Mutations in a minibinder against a DsbD N-terminal domain protein

The binder covered a patch of strands and adjoining loops on the thiol:disulfide interchange protein DsbD N-terminal domain-containing protein from Sandaracinus amylolyticus. The patch was largely nonpolar, with a phenylalanine, a proline and two cysteines, and had arginines along its edge. The 87-residue binder lay against it with a four-stranded sheet.

Target: MLAISIATFVARAQSAPAIEVALDPPARIAVGARAEVIVRVRAGERAGRPMLITPSSEGSAIEVVRGRLTRGDAEDASGELRFRVPIVARTAGTAVMRVRIDGFECEAGHCRALVVEASAPIEVLPAS

Starting binder: MLKLIEEDEKDFEVELKSGEKLDVEALKHLYEVTDDISLLVIPALVVDKNNNVSPIVIGIFVDSSEKKKYFEKAFDIVEEIVKKLFN

Predicted structure:
Amino acid sequence: MLAISIATFVARAQSAPAIEVALDPPARIAVGARAEVIVRVRAGERAGRPMLITPSSEGSAIEVVRGRLTRGDAEDASGELRFRVPIVARTAGTAVMRVRIDGFECEAGHCRALVVEASAPIEVLPAS
Amino acid sequence: MLKLIEEDEKDFEVELKSGEKLDVEALKHLYEVTDDISLLVIPALVVDKNNNVSPIVIGIFVDSSEKKKYFEKAFDIVEEIVKKLFN
Repeated sequence: MLAISIATFVARAQSAPAIEVALDPPARIAVGARAEVIVRVRAGERAGRPMLITPSSEGSAIEVVRGRLTRGDAEDASGELRFRVPIVARTAGTAVMRVRIDGFECEAGHCRALVVEASAPIEVLPAS
Repeated sequence: MLKLIEEDEKDFEVELKSGEKLDVEALKHLYEVTDDISLLVIPALVVDKNNNVSPIVIGIFVDSSEKKKYFEKAFDIVEEIVKKLFN
């Protein structure tokens, strides 16, 4: 008697987040350098307004120059908002760039608050 | 189902009795519900000096004959409510 147990593929029902965030940091920068982290945000018509972007860093290797951006700070791209977050490399070492986005999803007069977070590492090299 | 008639967005500051200033980013939506009833919906983000964010949503059903009046007052209504909630 042959018993075959196979994990069958079941179609997964996944809901996409109403706000999607990706960070494009410089992977490495030298102490004293100024750079911009590009934060790319995709939000459907029902989501992302009003919107606050709160960038921060873990550790002392980088300084985030602006602690808050709003939707009006975005550069327009079809279907994607782009935020330029200025940073300064302060000391050698590894930092983690973090972004918190607060917003809403509204449909037919019903609004729900949303929070989305993303992060990316940045390596700060000694000045040459 | 609900027809959006008009919307607008504003950033403004609210000063509390303590002297603390809160930054508010708000969006006002005006919907037609029936010929006689309109709905004003105002999602807002209230931000303190430490970047603590408090979301609020205000919904007001109004007689459609008064919808423009309430739409024009919407952000003043938000300011009054923020003062009541945070003072």

All structures and outcomes were computed, not measured, and each change in binding reflects how a prediction rated the variant's interface. Every variant was made from, and compared with, the best design so far, called the parent. Mutated residues always belong to the binder.

Variant 1. H29I and Y31L, both in strand 2, left the modelled interface about as good as before. Isoleucine took over histidine's contact with the target's C106, while leucine only grazed the target's G109, where tyrosine had rested. Neither ring seemed essential, and the starting design remained the parent.

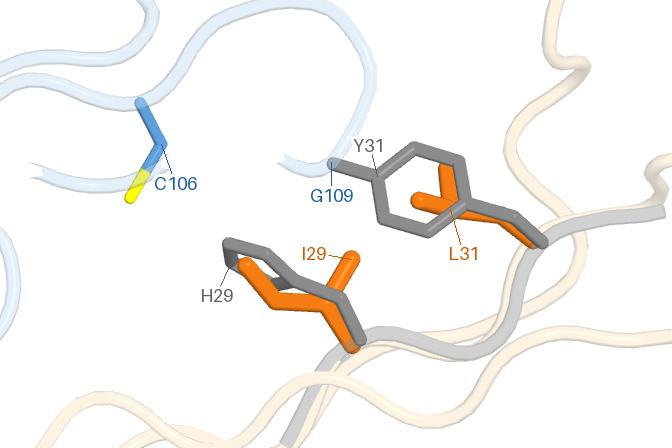
H29I and Y31L beside the target's C106 and G109, with old side chains gray, new ones orange and target residues blue. Only one of the repeated predictions is pictured each time, with dashes for its possible hydrogen bonds; only those that persist from model to model count as bonds in the text.

Variant 2. L45I in strand 3 and V53L in strand 4 were predicted to weaken binding greatly. L45 had sat at the center of the interface, against the target's P50, M51, L52, D102 and F104, with V53 beside it on L52 and D102. The variant could not be placed reliably on the target. Reshaping two neighbors may have spoiled a close fit, but their effects could not be separated here.

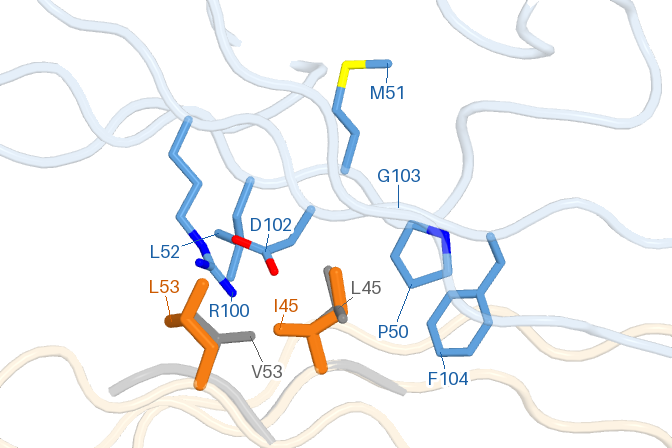
L45I and V53L laid onto the earlier design's pose, near the target's P50, L52, D102 and F104.

Variant 3. With G59P in strand 4, the modelled interface deteriorated. Neither residue touched the target consistently, and the one gain, binder L27 reaching the target's P50, did not explain the result. Proline restricts the backbone and lacks an amide hydrogen, so it may have disturbed the sheet.

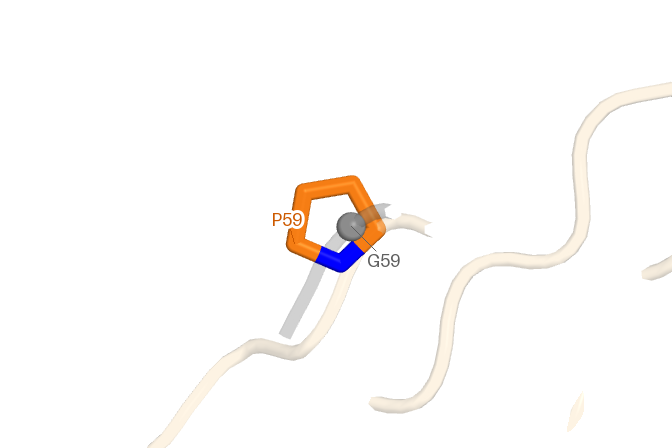
G59P, with no target residue near enough to be drawn.

Variant 4. The predicted effect of E9R in strand 1 was negative. Glutamate had skimmed the target's R49 and P50, whereas arginine lay against the target's R71 in a repositioned complex. Binder E25 gained a hydrogen bond to the R71 backbone and L27 reached P50, but a positive charge probably suited this arginine-rich edge poorly.

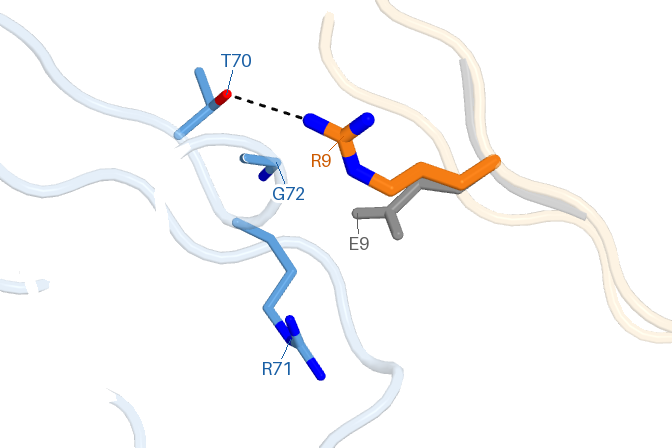
E9R near the target's T70, R71 and G72, with the old binder laid onto the new pose.

Variant 5. L45F came out level with the parent in the prediction. The ring kept leucine's contacts with the target's P50, L52, D102 and F104, and traded M51 for G103. This central site apparently had room for a larger hydrophobic group without rewarding it, and leucine stayed.

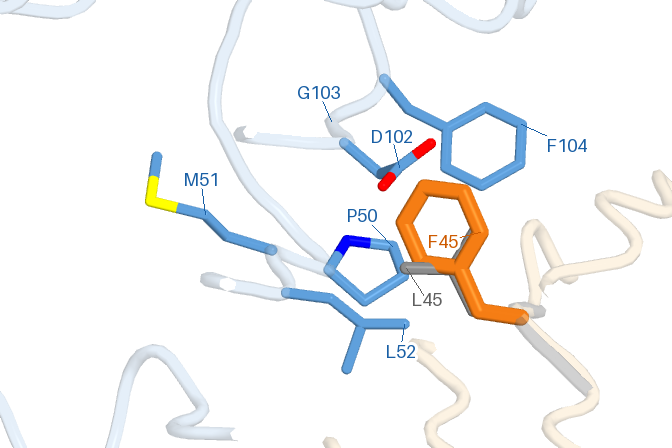
L45F among the target's P50, M51, L52, G103 and F104, with the old binder laid onto the new pose.

Variant 6. E7D in strand 1 and P43K in strand 3 came out far behind in the prediction. The shorter aspartate lost glutamate's salt bridge to the target's R49. Proline had nestled among the target's P50, F104 and C111; lysine lay along F104, C106 and C111 and hydrogen-bonded to the R49 backbone. Binder H29 also let go of C106, and N51 of the target's R68. Burying a charge in a nonpolar spot was a plausible cost, though neither mutation was tried alone.

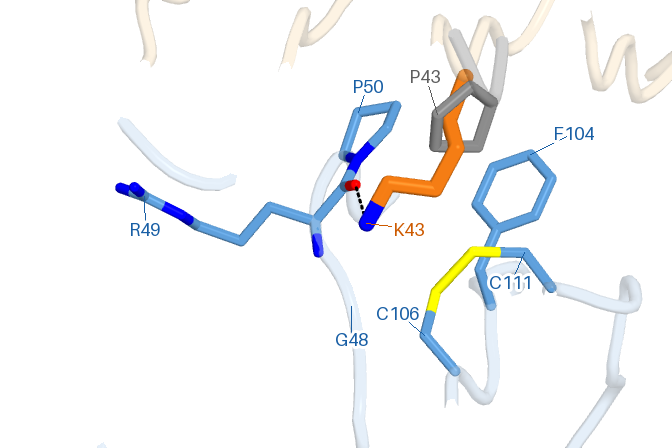
P43K among the target's R49, P50, F104, C106 and C111.

Variant 7. Under L45V and P55L, the modelled interface deteriorated sharply, and no dependable bound arrangement emerged. Valine shortened the central side chain, while leucine replaced a strand 4 proline that had rested on the target's F104 and A113. Either could have upset the fit around F104.

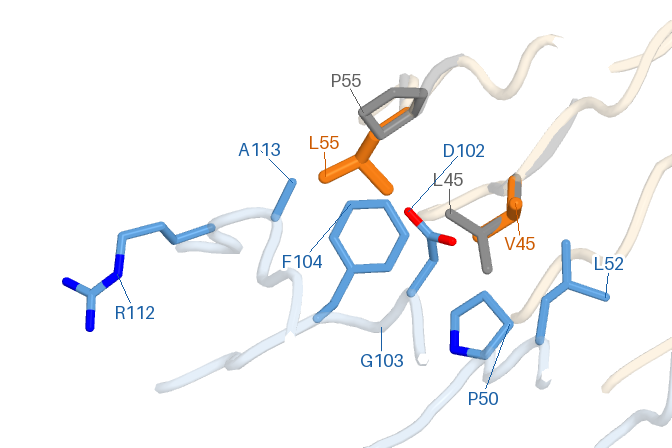
L45V and P55L laid onto the earlier design's pose, near the target's P50, L52, F104 and A113.

Variant 8. E25Q and H29M in strand 2 were predicted to strengthen binding. Glutamate had lain against the target's P50, M51 and T70; glutamine kept T70 and hydrogen-bonded to the M51 backbone. Methionine held histidine's contact with the target's C106. The binder settled differently, its L27 gaining P50 and its N51 gaining T54, while its V53 left L52. Removing a charge from a partly nonpolar site may have helped, but the credit belonged to the pair. This variant became the parent.

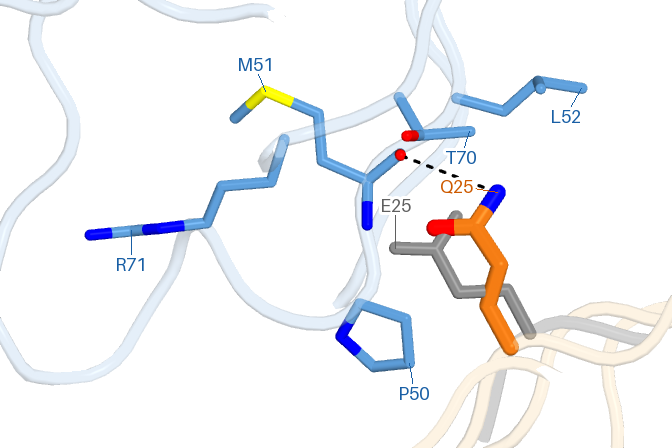
E25Q beside the target's P50, M51, L52 and T70.

Variant 9. Y31L and D48Q made no appreciable difference to predicted binding. Leucine covered the target's G109 as tyrosine had. Position 48, in strand 3, hydrogen-bonded to the target's R68 through its own backbone, which probably explained why the side chain could change. Neither mutation was kept.

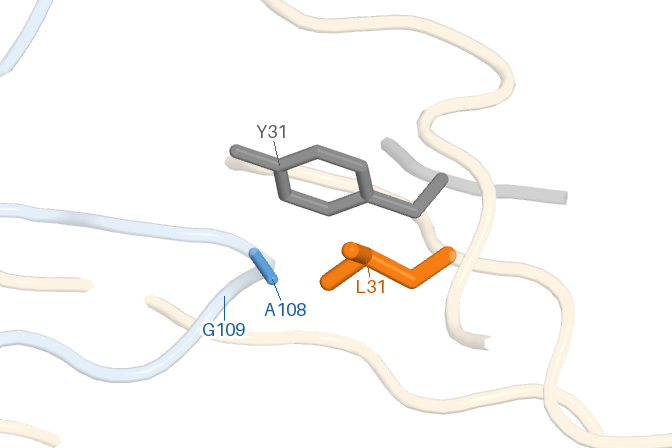
Y31L next to the target's A108 and G109.

Variant 10. L39T in strand 3 and N51R in strand 4 were predicted to diminish binding. Position 39 stayed essentially clear of the target. Binder N51 had touched the target's T54 and hydrogen-bonded to R68 and the G67 backbone, whereas arginine merely leaned on G67. Binder V47 also lost L52 and R68. The missing bonds and a positive charge near R68 made N51R the likelier cause, though it was not isolated.

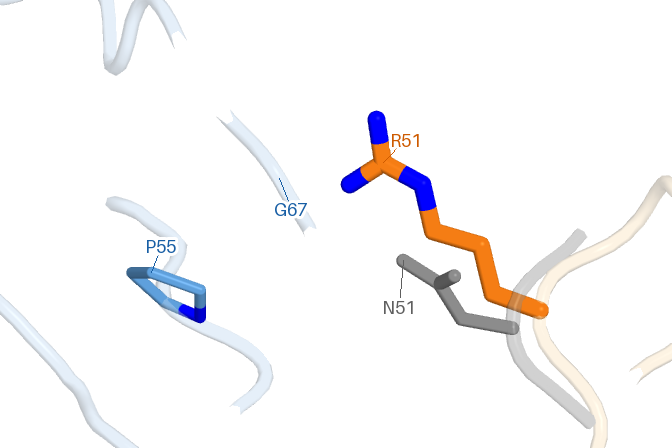
N51R near the target's P55 and G67, with the old binder laid onto the new pose.

Variant 11. With L27Q in strand 2, the modelled interface improved. Glutamine preserved leucine's contacts with the target's R49 and P50 and added a hydrogen bond to the R49 backbone. Its amide probably satisfied a polar group that leucine could only cover. Binder E7 lost its salt bridge to R49, while E9 now lay against that arginine and paired with its charge. L27Q was carried into the new parent.

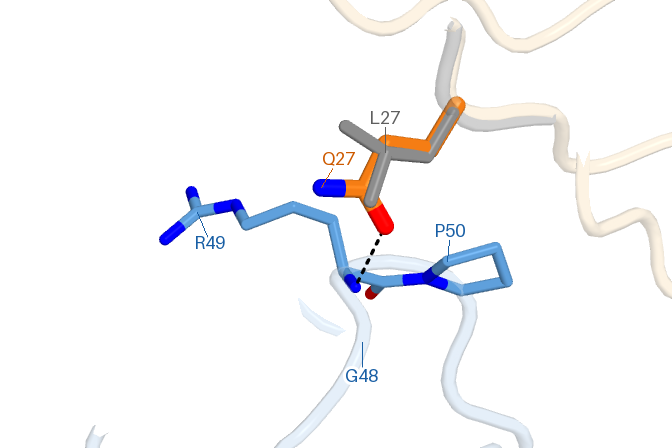
L27Q beside the target's G48, R49 and P50, with the old binder laid onto the new pose.

Variant 12. The predicted effect of Q25I was neutral. Isoleucine gave up the target's T70 and the hydrogen bond to the M51 backbone, but kept P50 and reached L52. Nonpolar contact may have compensated for the bond, which appeared dispensable. Glutamine was retained.

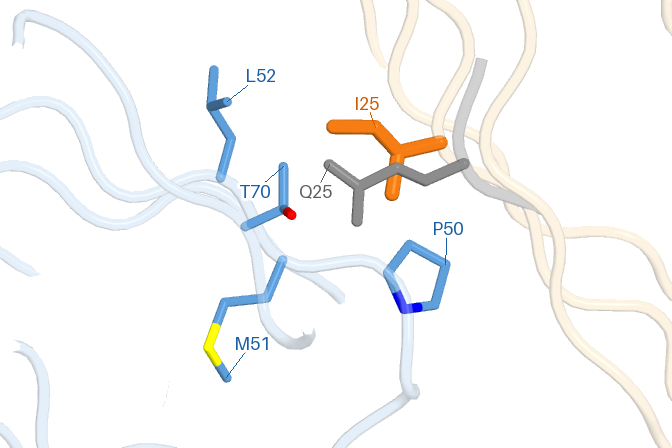
Q25I beside the target's P50, M51, L52 and T70.

Variant 13. E9D neither strengthened nor weakened predicted binding. Aspartate maintained both the contact and the salt bridge with the target's R49. Set beside E9R, this suggested that charge mattered more than length here. The parent stood.

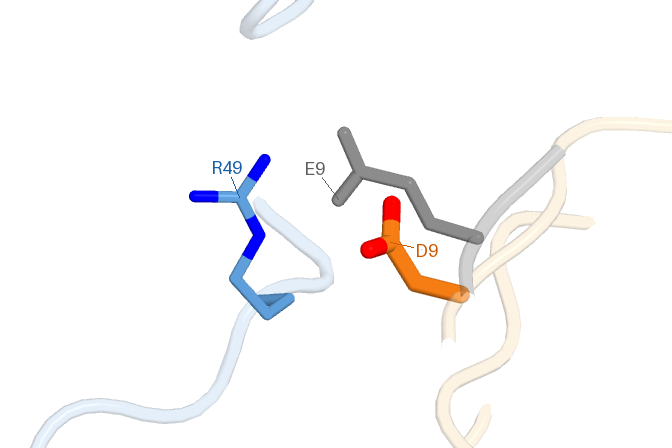
E9D next to the target's R49.

Variant 14. I56V in strand 4 left the modelled interface effectively unchanged and was not adopted. Both residues only brushed the target's F104, so removing a methyl group presumably cost little.

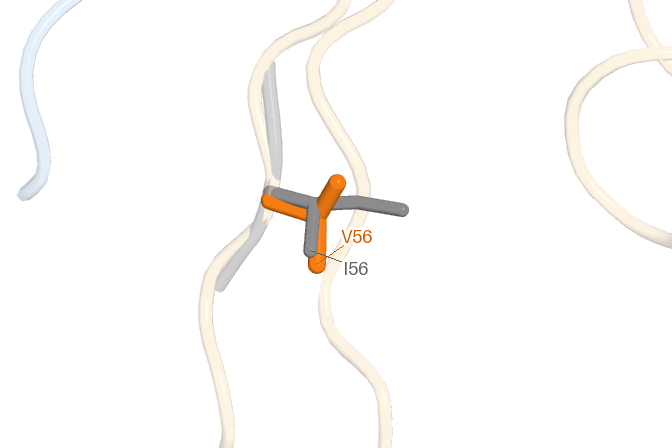
I56V, with no target residue close enough to be shown.

Variant 15. Q25M came out even with the parent in the prediction. Methionine lay against the target's P50, L52 and T70, without glutamine's bond to the M51 backbone. Three different uncharged side chains had now served about equally well, and glutamine stayed.

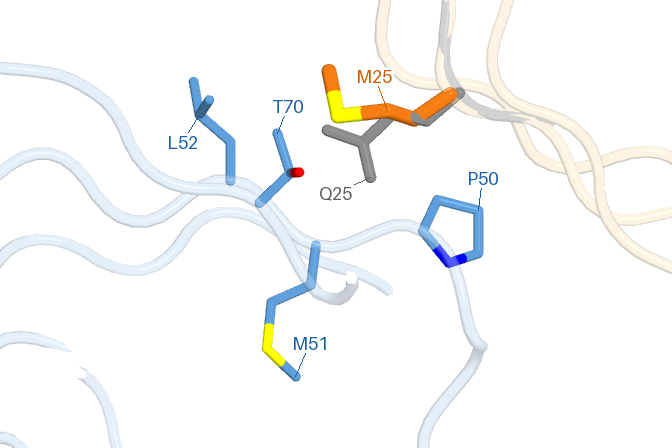
Q25M among the target's P50, M51, L52 and T70.

Variant 16. L45I alone had little predicted effect and was not kept. Isoleucine matched leucine's contacts with the target's P50, M51, D102 and F104, and both it and binder V53 picked up L52. This pointed to V53L, or the combination, as the problem in variant 2, although the parent had changed since then.

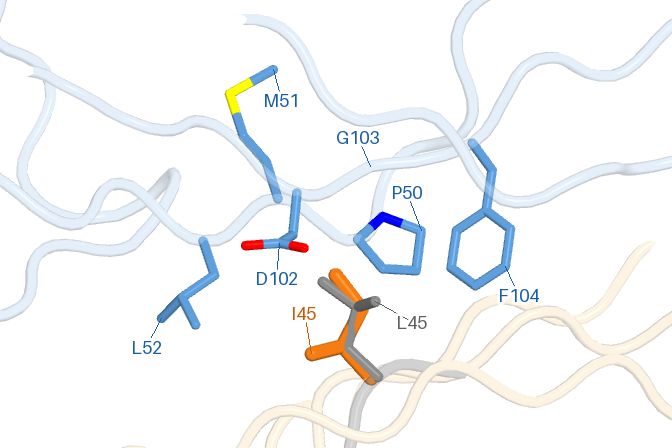
L45I among the target's P50, M51, L52, D102 and F104.

Variant 17. With V41T in strand 3 and D63W in strand 4, the modelled interface held steady. Threonine kept valine's contact with the target's G109 and added a hydrogen bond to its backbone, while position 63 had no lasting contact in either form. At this loop tip, a new bond may simply have replaced one to water. Both mutations were set aside.

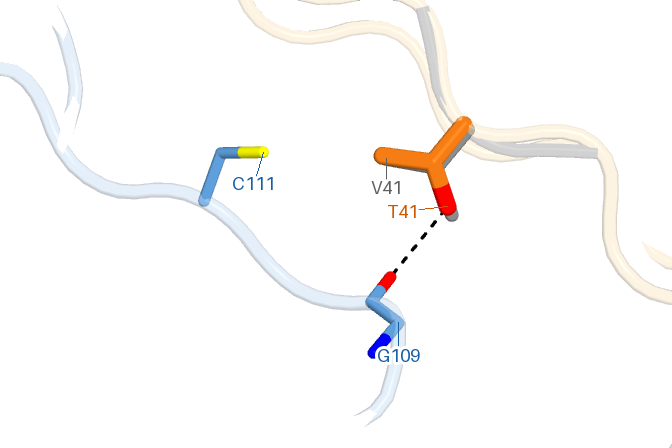
V41T near the target's G109 and C111.

Variant 18. L2M and L39Q were predicted to leave binding much as it was, and the parent stood. Methionine, in the binder's N-terminal loop, rested on the target's A108 as leucine had, and position 39 grazed G109 before and after. These peripheral contacts seemed undemanding.

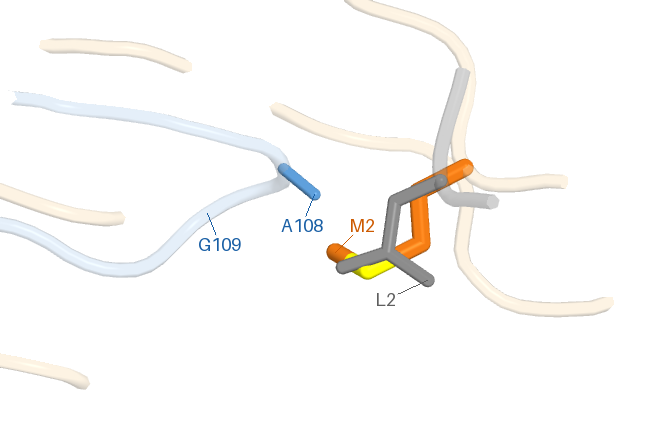
L2M beside the target's A108 and G109.

Variant 19. A44M in strand 3 came out neither ahead nor behind in the prediction. Alanine had skimmed the target's F104, and methionine added only a glancing touch on P50. Lying between the target-facing P43 and L45, it probably pointed mostly away. It was not carried forward.

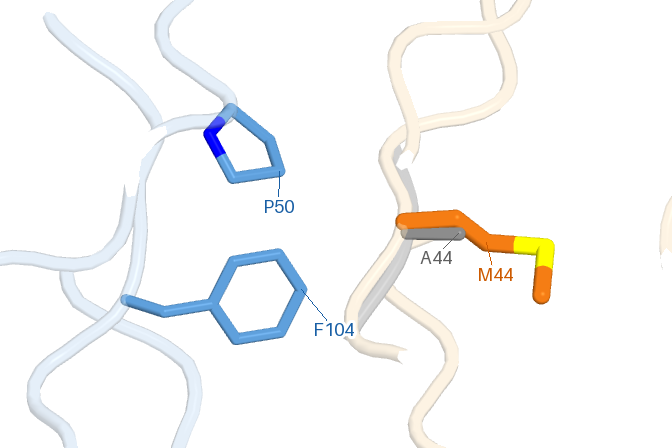
A44M near the target's P50 and F104.

The best design overall was variant 11, which carried E25Q, L27Q and H29M. It came out far ahead of the starting binder in the prediction, with a confidently modelled interface.

Final binder: MLKLIEEDEKDFEVELKSGEKLDVQAQKMLYEVTDDISLLVIPALVVDKNNNVSPIVIGIFVDSSEKKKYFEKAFDIVEEIVKKLFN

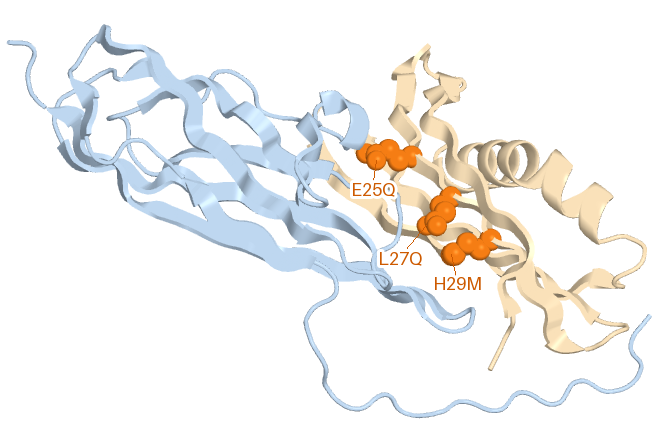
The whole final complex, with the target pale blue, the binder pale orange and side chains that differ from the start as orange spheres.

The predictions favored a nonpolar center, with binder P43, L45, V47, V53, P55 and V57 covering the target's F104, P50, L52 and C111 and their neighbors. Position 45 accepted leucine, isoleucine or phenylalanine. Along strand 2, they favored glutamine at 27 to bond with the target's R49 backbone, and an uncharged residue at 25, whose gain came together with methionine at 29 against C106. At the edge, the best design offered an acid at 9 to the target's R49, and D23, N51 and the backbone of 48 to R68. Positions 2, 31 and 41, by the target's A108 and G109, were tolerant.

The predictions disfavored arginine at 9 and proline at 59. They also went against paired mutations that put arginine at 51, lysine at 43, or leucine at 53 or 55. The most favorable pattern was a compact hydrophobic center bordered by amides and acids, with no added positive charge near the target's arginines.